The starting design is a nanobody (VHH) that finds no well-defined position on its target, a DUF3006 domain-containing protein from Bacillota. All structures here are computed, and every statement about binding is a prediction drawn from a modelled interface, not a measurement.

Target sequence: MKGIIDRFEENFAIIELEDKKMINIDKNIIPKKAKEGDVINIEGDIITLNEKERERLKKEIDELTEDMWKE

Starting nanobody: EVQLVESGGGLVKPGGSLRLSCAASHFSIWYLMMAWFRQAPGKEREFVSAINTTGTTNYADSVKGRFTISRDNAKNSLYLQMNSLRAEDTAVYYCAAEIKRLRGRISEYWGQGTLVTVSS

Backbone model:
């Protein structure tokens, strides 16, 4: 399943899941290169970065129409 | 969660300059579309300027050529350089950010605002 790293705390990361549920994951099992805002794949104890999905989401926000910001 | 804190507001005479800063925490601004808005007393909040995640900028017509938006990823901060200030630029200035989440969700975050007063 997928999640987004919402933030890092002292010993754990807070992860938002696809259903908006928030869970804590031990920092020790999260890839050391991971940062807040990264998308992760969660398969039991195996946590991997999903760079493709994060990049897709980054492109999507940039494609947001200027109408949201035009007033 | 993203937290945004504005600073740099103050009192300035017409024709003067100010530089606003917005420090972001808890998220890298690399993933954020960021903007400045302002709200004058008794008026609706209005768009000032935006910068997307690749550095493309947009400005309201009323500020084009006078205001410059920029960001510094190393300092995780957004800036607004305001030149040739006019009385009508008097407002509380807000930093805002958006990030695309999973399942089509967009999260939007706002700072508390910093007051800019342009007066003789």
């Amino acid at each position: 399943m997928k999640g987004i790293i919402d933030r890092f705390e002292e010993n754990f990361a807070i992860i938002e899941l696809e259903d908006k549920k928030m869970i804590n994951i031990d920092k020790n099992i999260i890839p050391k290169k991971a940062k807040e805002g990264d998308v992760i794949n969660i398969e039991g104890d195996i946590i991997t970065l999903n760079e493709k999905e994060r990049e897709r989401l980054k492109k999507e926000i940039d494609e947001l129409t200027e109408d949201m910001w035009k007033e | 969660e993203v937290q945004l804190v504005e600073s740099g507001g103050g009192l300035v005479k017409p024709g003067g300059s100010l530089r606003l800063s917005c420090a972001a925490s808890h998220f890298s601004i690399w993933y954020l579309m960021m903007a400045w808005f302002r709200q004058a007393p008794g008026k609706e909040r209005e768009f000032v300027s935006a910068i997307n995640t690749t550095g493309t900028t947009n400005y309201a017509d009323s500020v084009k050529g006078r205001f410059t938006i920029s960001r510094d990823n190393a300092k995780n901060s957004l800036y607004l350089q305001m030149n040739s200030l006019r009385a009508e630029d008097t407002a509380v200035y807000y930093c805002a950010a958006e990030i695309k989440r999973l399942r089509g969700r967009i999260s939007e975050y706002w700072g508390q605002g910093t007051l800019v007063t342009v007066s003789s």

Numbering runs sequentially along each chain, not by an antibody scheme. Each round makes substitutions in the incumbent, the best binder so far, and only improvements are carried forward.

Round 1 makes H26→G in CDR1, and predicted binding is weaker. Glycine removes the side chain and may loosen the loop, but neither design is placed reliably enough for contacts to explain the result.

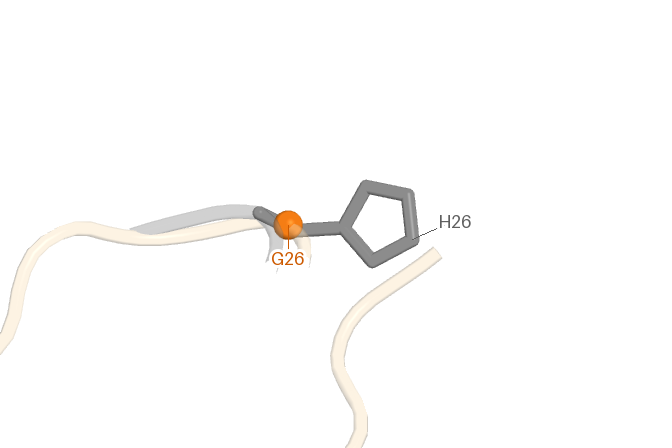
H26→G, with the old binder laid onto the new pose; close-ups show old side chains in gray, new ones in orange and target residues in blue, though none is near enough here. Each close-up shows one of several predicted models, with close polar atoms joined by dashes; only those that persist from model to model count as bonds in the text.

In round 2, E98→K/R101→Y in CDR3 leaves predicted binding about the same. The variant does adopt a defined pose, with K98 against target M68 and W69, and Y101 against target I4 and E16. These contacts bring no net advantage, and the starting design stays.

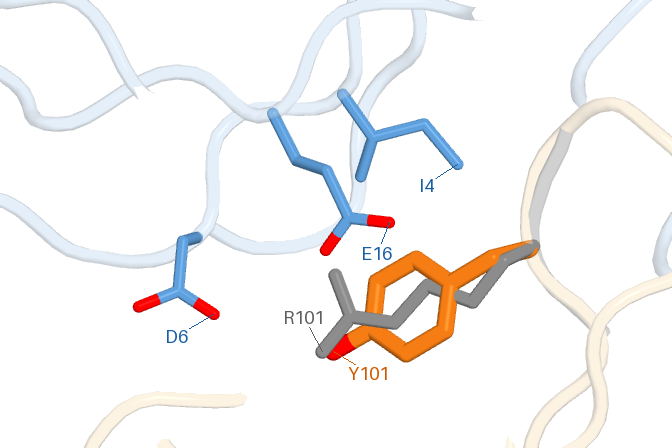
R101→Y beside target I4, D6 and E16.

Round 3, L102→N in CDR3, is expected to reduce affinity. A polar amide replaces a hydrophobic side chain, but with both poses uncertain, the loss cannot be traced to a contact.

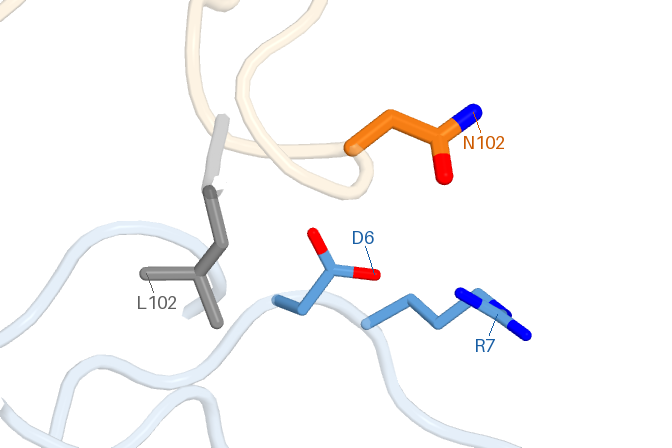
L102→N near target D6 and R7, with the old binder laid onto the new pose.

With M33→R in CDR1, round 4 improves the modelled interface. The nanobody now has a defined pose, in which R33 lies against target I61 and W69 and hydrogen-bonds to the backbone of target L64. Arginine probably suits this site because its long stem packs while its tip donates hydrogen bonds, which methionine cannot do. This variant becomes the incumbent.

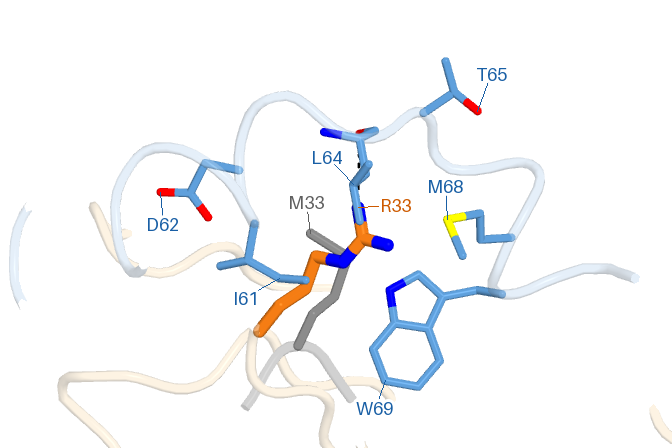
M33→R among target I61, D62, L64, T65, M68 and W69.

Round 5 tries R33→P, and predicted binding is far weaker. The pose becomes uncertain again. Proline offers neither the reach nor the hydrogen bonding of arginine, and it may also distort the binder's backbone.

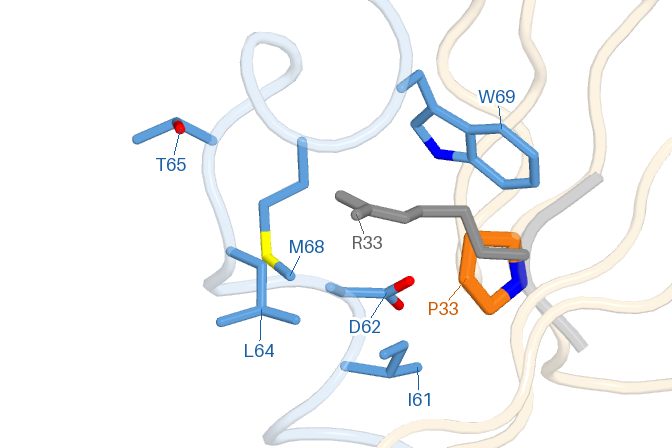
R33→P laid onto the earlier pose, near target I61, L64, T65 and W69.

R103→V, in CDR3, makes little difference to predicted binding in round 6. Both side chains rest against target E18, suggesting that this contact does not depend on a positive charge.

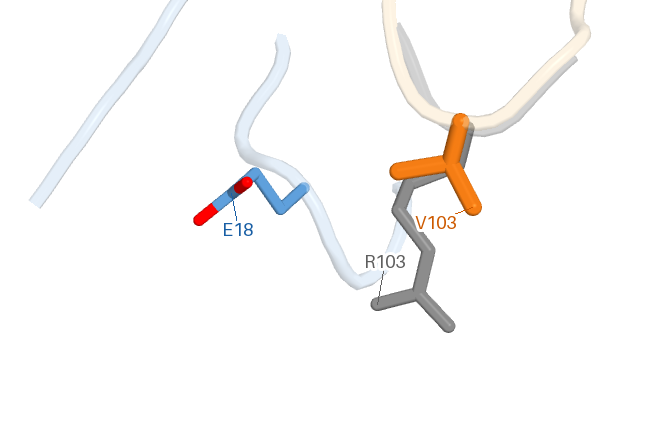
R103→V beside target E18.

The round 7 variant, E98→L, is predicted to bind more tightly. Glutamate touches only target W69, whereas leucine reaches I61, T65 and M68 as well. This largely nonpolar patch plausibly prefers leucine to a charged group. Elsewhere, binder R33, T53 and N58 gain hydrogen bonds to target M68, K58 and W69, respectively, while binder residues 99 to 101 lose contacts with target R54 and I4. L98 joins R33 in the incumbent.

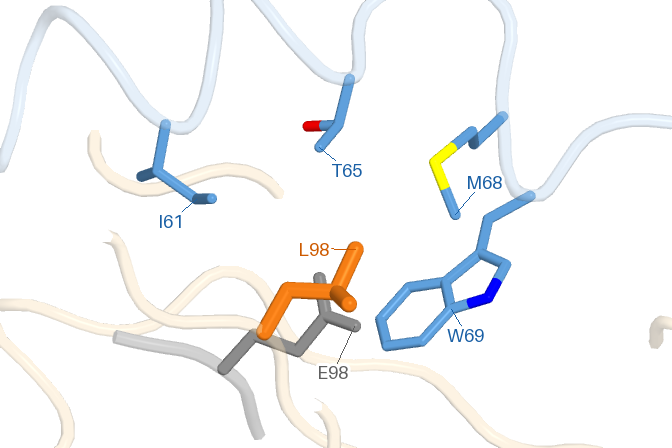
E98→L among target I61, T65, M68 and W69.

Predicted binding is essentially unchanged by H26→N in round 8. Histidine lies against target R7 and makes a backbone hydrogen bond to target E36, while asparagine only grazes these residues and D6. The histidine contacts therefore appear to contribute little.

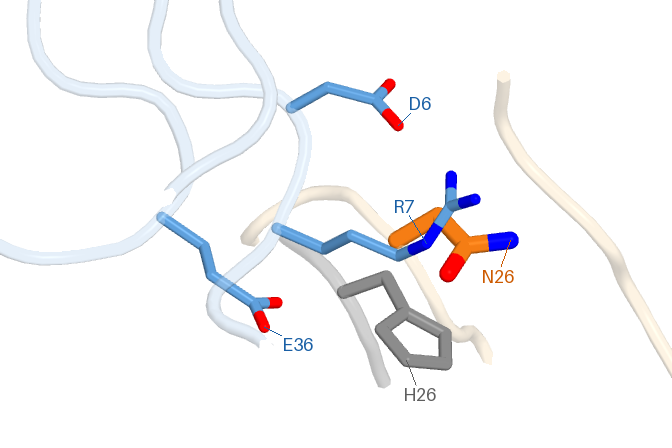
H26→N near target D6, R7 and E36.

Round 9 introduces N52→D in CDR2, with no appreciable change in expected affinity. Both residues contact target D62, although aspartate brings a like charge close to it. Binder F27 gains packing against target I4, and binder N58 loses its hydrogen bond to the backbone of target W69. These changes may offset one another.

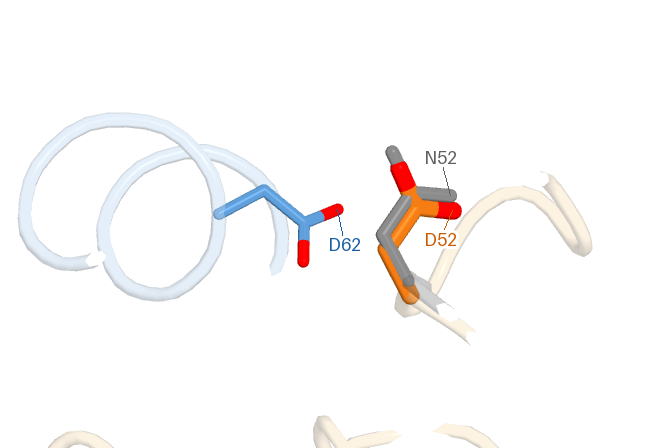
N52→D beside target D62.

In round 10, T53→Q/E108→D makes the modelled interface deteriorate sharply, leaving no reliable pose. In the incumbent, T53 of CDR2 packs against and hydrogen-bonds to target K58 and D62, while E108 of CDR3 only brushes target W69. The longer glutamine may fit poorly against the target helix, but neither substitution is tested alone.

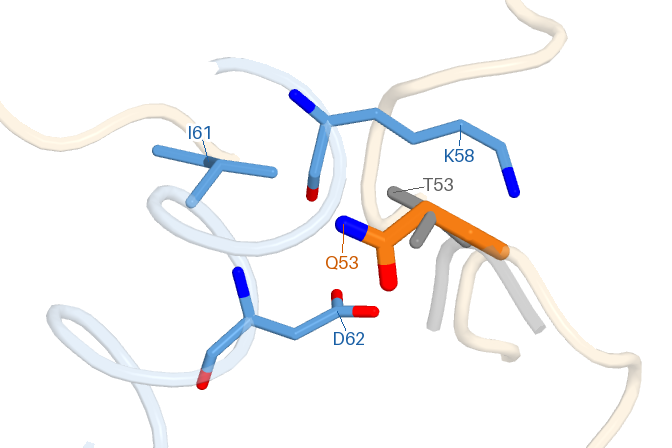
T53→Q laid onto the earlier pose, near target K58, I61 and D62.

Round 11 combines K100→Y/L102→Y in CDR3, and predicted binding is reduced. Y100 keeps the lysine's target neighbours, L57, E60, I61 and L64, but has no charge to complement E60. Y102 retains target G3, I4 and E18 while exchanging K2 for L17 and L57. New contacts form elsewhere, including a hydrogen bond from binder Y31 to target R54, but binder T53 loses its bond to target K58 and binder L98 leaves target I61. The two bulky rings may shift the fit, though their effects cannot be separated.

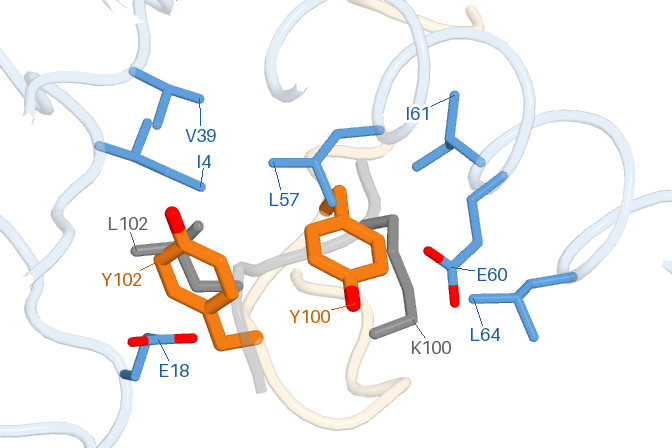
K100→Y/L102→Y with target I4, E18, V39, L57, E60, I61 and L64.

L102→R, in round 12, is expected to reduce affinity greatly. Leucine covers target K2, G3, I4 and E18, whereas arginine touches only E16. Although CDR1 gains some packing, binder R33 loses its hydrogen bonds to target T65 and its contact with target W69. Together with the asparagine and tyrosine variants, this suggests that the target strand prefers a moderately sized nonpolar partner.

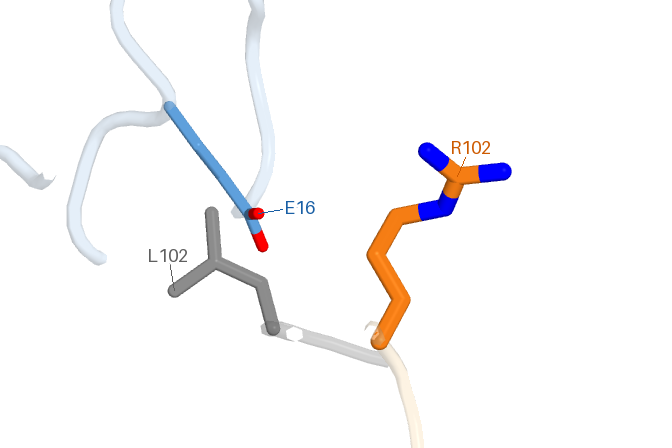
L102→R near target E16, with the old binder laid onto the new pose.

Round 13 pairs H26→G/Y31→H in CDR1, and the variant is predicted to bind far more weakly. It has no dependable pose. In the incumbent, H26 contacts target R7 and E36, while Y31 packs against target G37 and R54 and hydrogen-bonds to D38. Histidine may be too short to replace that tyrosine, but G26 is also unfavorable in round 1, so both could contribute.

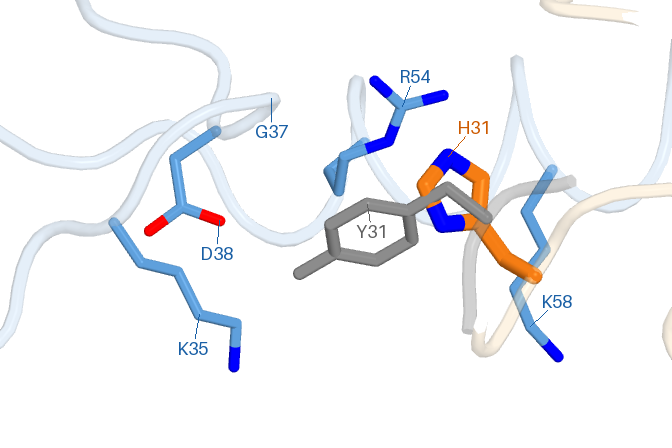
Y31→H laid onto the earlier pose, near target K35, G37, D38, R54 and K58.

After F27→H in round 14, predicted binding is much weaker and the placement is uncertain. This CDR1 phenylalanine lies over target G37, where the absence of a side chain can let a ring approach the backbone. The smaller, more polar histidine probably covers that surface less well.

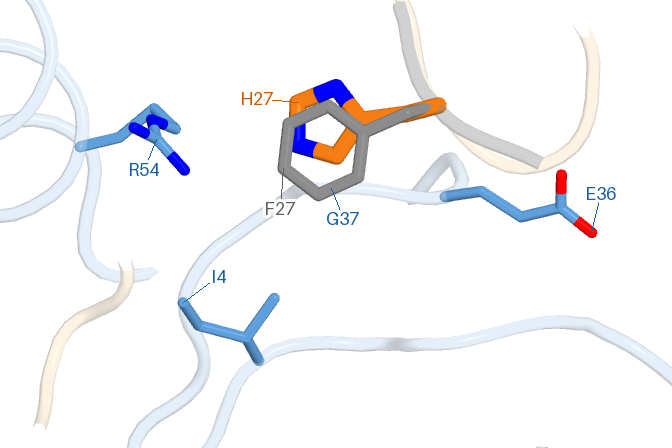
F27→H laid onto the earlier pose, near target I4, E36, G37 and R54.

Round 15 makes A97→T/L98→I in CDR3, and the modelled interface deteriorates severely, with no clear pose remaining. Binder A97 has only a glancing contact with target W69, but L98 engages target I61, T65, M68 and W69. Both replacements branch close to the backbone and may crowd this patch or bend the loop. Either could be responsible.

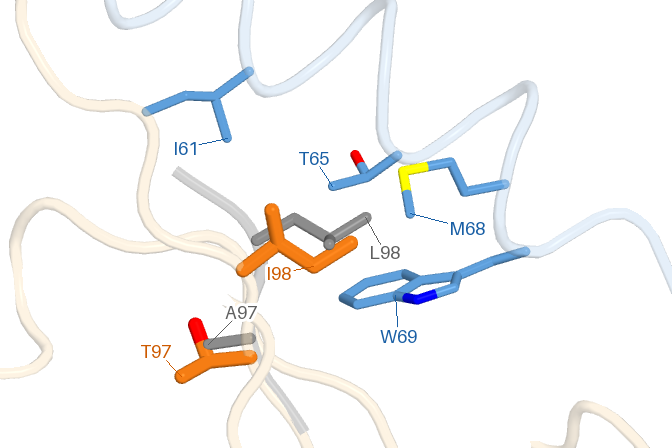
A97→T/L98→I with target I61, T65, M68 and W69.

In round 16, I99→R/R103→S in CDR3 is expected to enhance affinity. I99 scarcely reaches target I61, whereas R99 forms a salt bridge with target E16. S103 gives up most of the contact with target E18. Binder S28 and Y31 gain packing against target K35 and D38, respectively, although binder E1 now approaches the like-charged target E16. The salt bridge is a plausible source of the gain, but no variant isolates it. Both substitutions enter the incumbent.

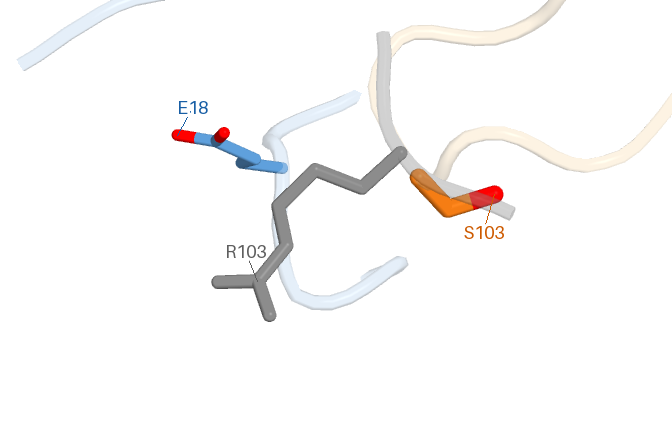
R103→S beside target E18.

Round 17 tests H26→Y, and predicted binding holds level. Tyrosine preserves both the packing against target R7 and the backbone hydrogen bond to target E36. The larger ring appears to add nothing, and H26 stays.

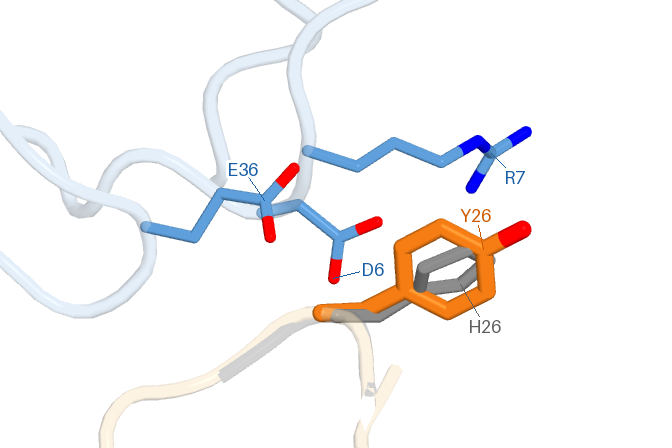
H26→Y near target D6, R7 and E36.

The best design overall is the round 16 variant, carrying M33→R/E98→L/I99→R/R103→S. Its predicted binding is far stronger than that of the starting design, and its interface is modelled with moderate confidence.

Final nanobody: EVQLVESGGGLVKPGGSLRLSCAASHFSIWYLRMAWFRQAPGKEREFVSAINTTGTTNYADSVKGRFTISRDNAKNSLYLQMNSLRAEDTAVYYCAALRKRLSGRISEYWGQGTLVTVSS

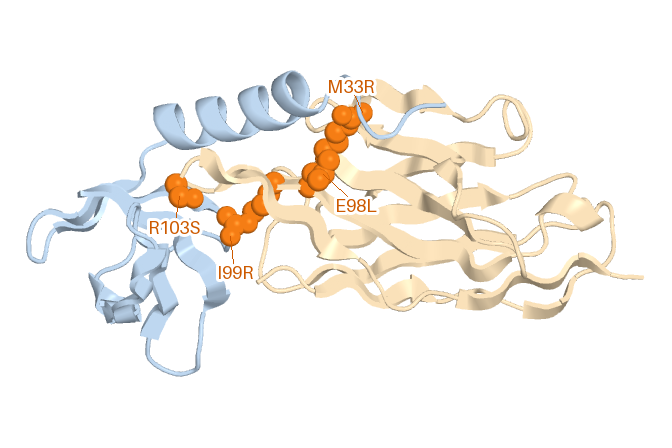
The final complex, with the target in pale blue, the binder in pale orange and the side chains that differ from the start as orange spheres.

The predictions favor a binder that encloses the target's C-terminal patch of I61, T65, M68 and W69. Arginine at binder position 33 supplies packing and hydrogen bonds to the target backbone, and leucine at 98 supplies nonpolar contact. Each improves predicted binding as a single substitution. Framework residues F37 and F47 add aromatic packing against target W69.

On the target's strands, the models favor leucine at binder 102 over target G3 and I4, and they place arginines 99 and 101 in salt bridges with target E16. Binder K100 likewise pairs with E60 on the target helix. A nonpolar ring is favored at binder 27, over target G37. Tyrosine at 31 and threonine at 53 also appear worth keeping for their hydrogen bonds, although the evidence for them, as for 99 and 100, comes from paired substitutions.

Binder positions 26, 52 and 103 tolerate some variation. The predictions disfavor glycine at 26, histidine at 27, proline at 33, and asparagine or arginine at 102. They also disfavor paired tyrosines at 100 and 102, and paired β-branched residues at 97 and 98.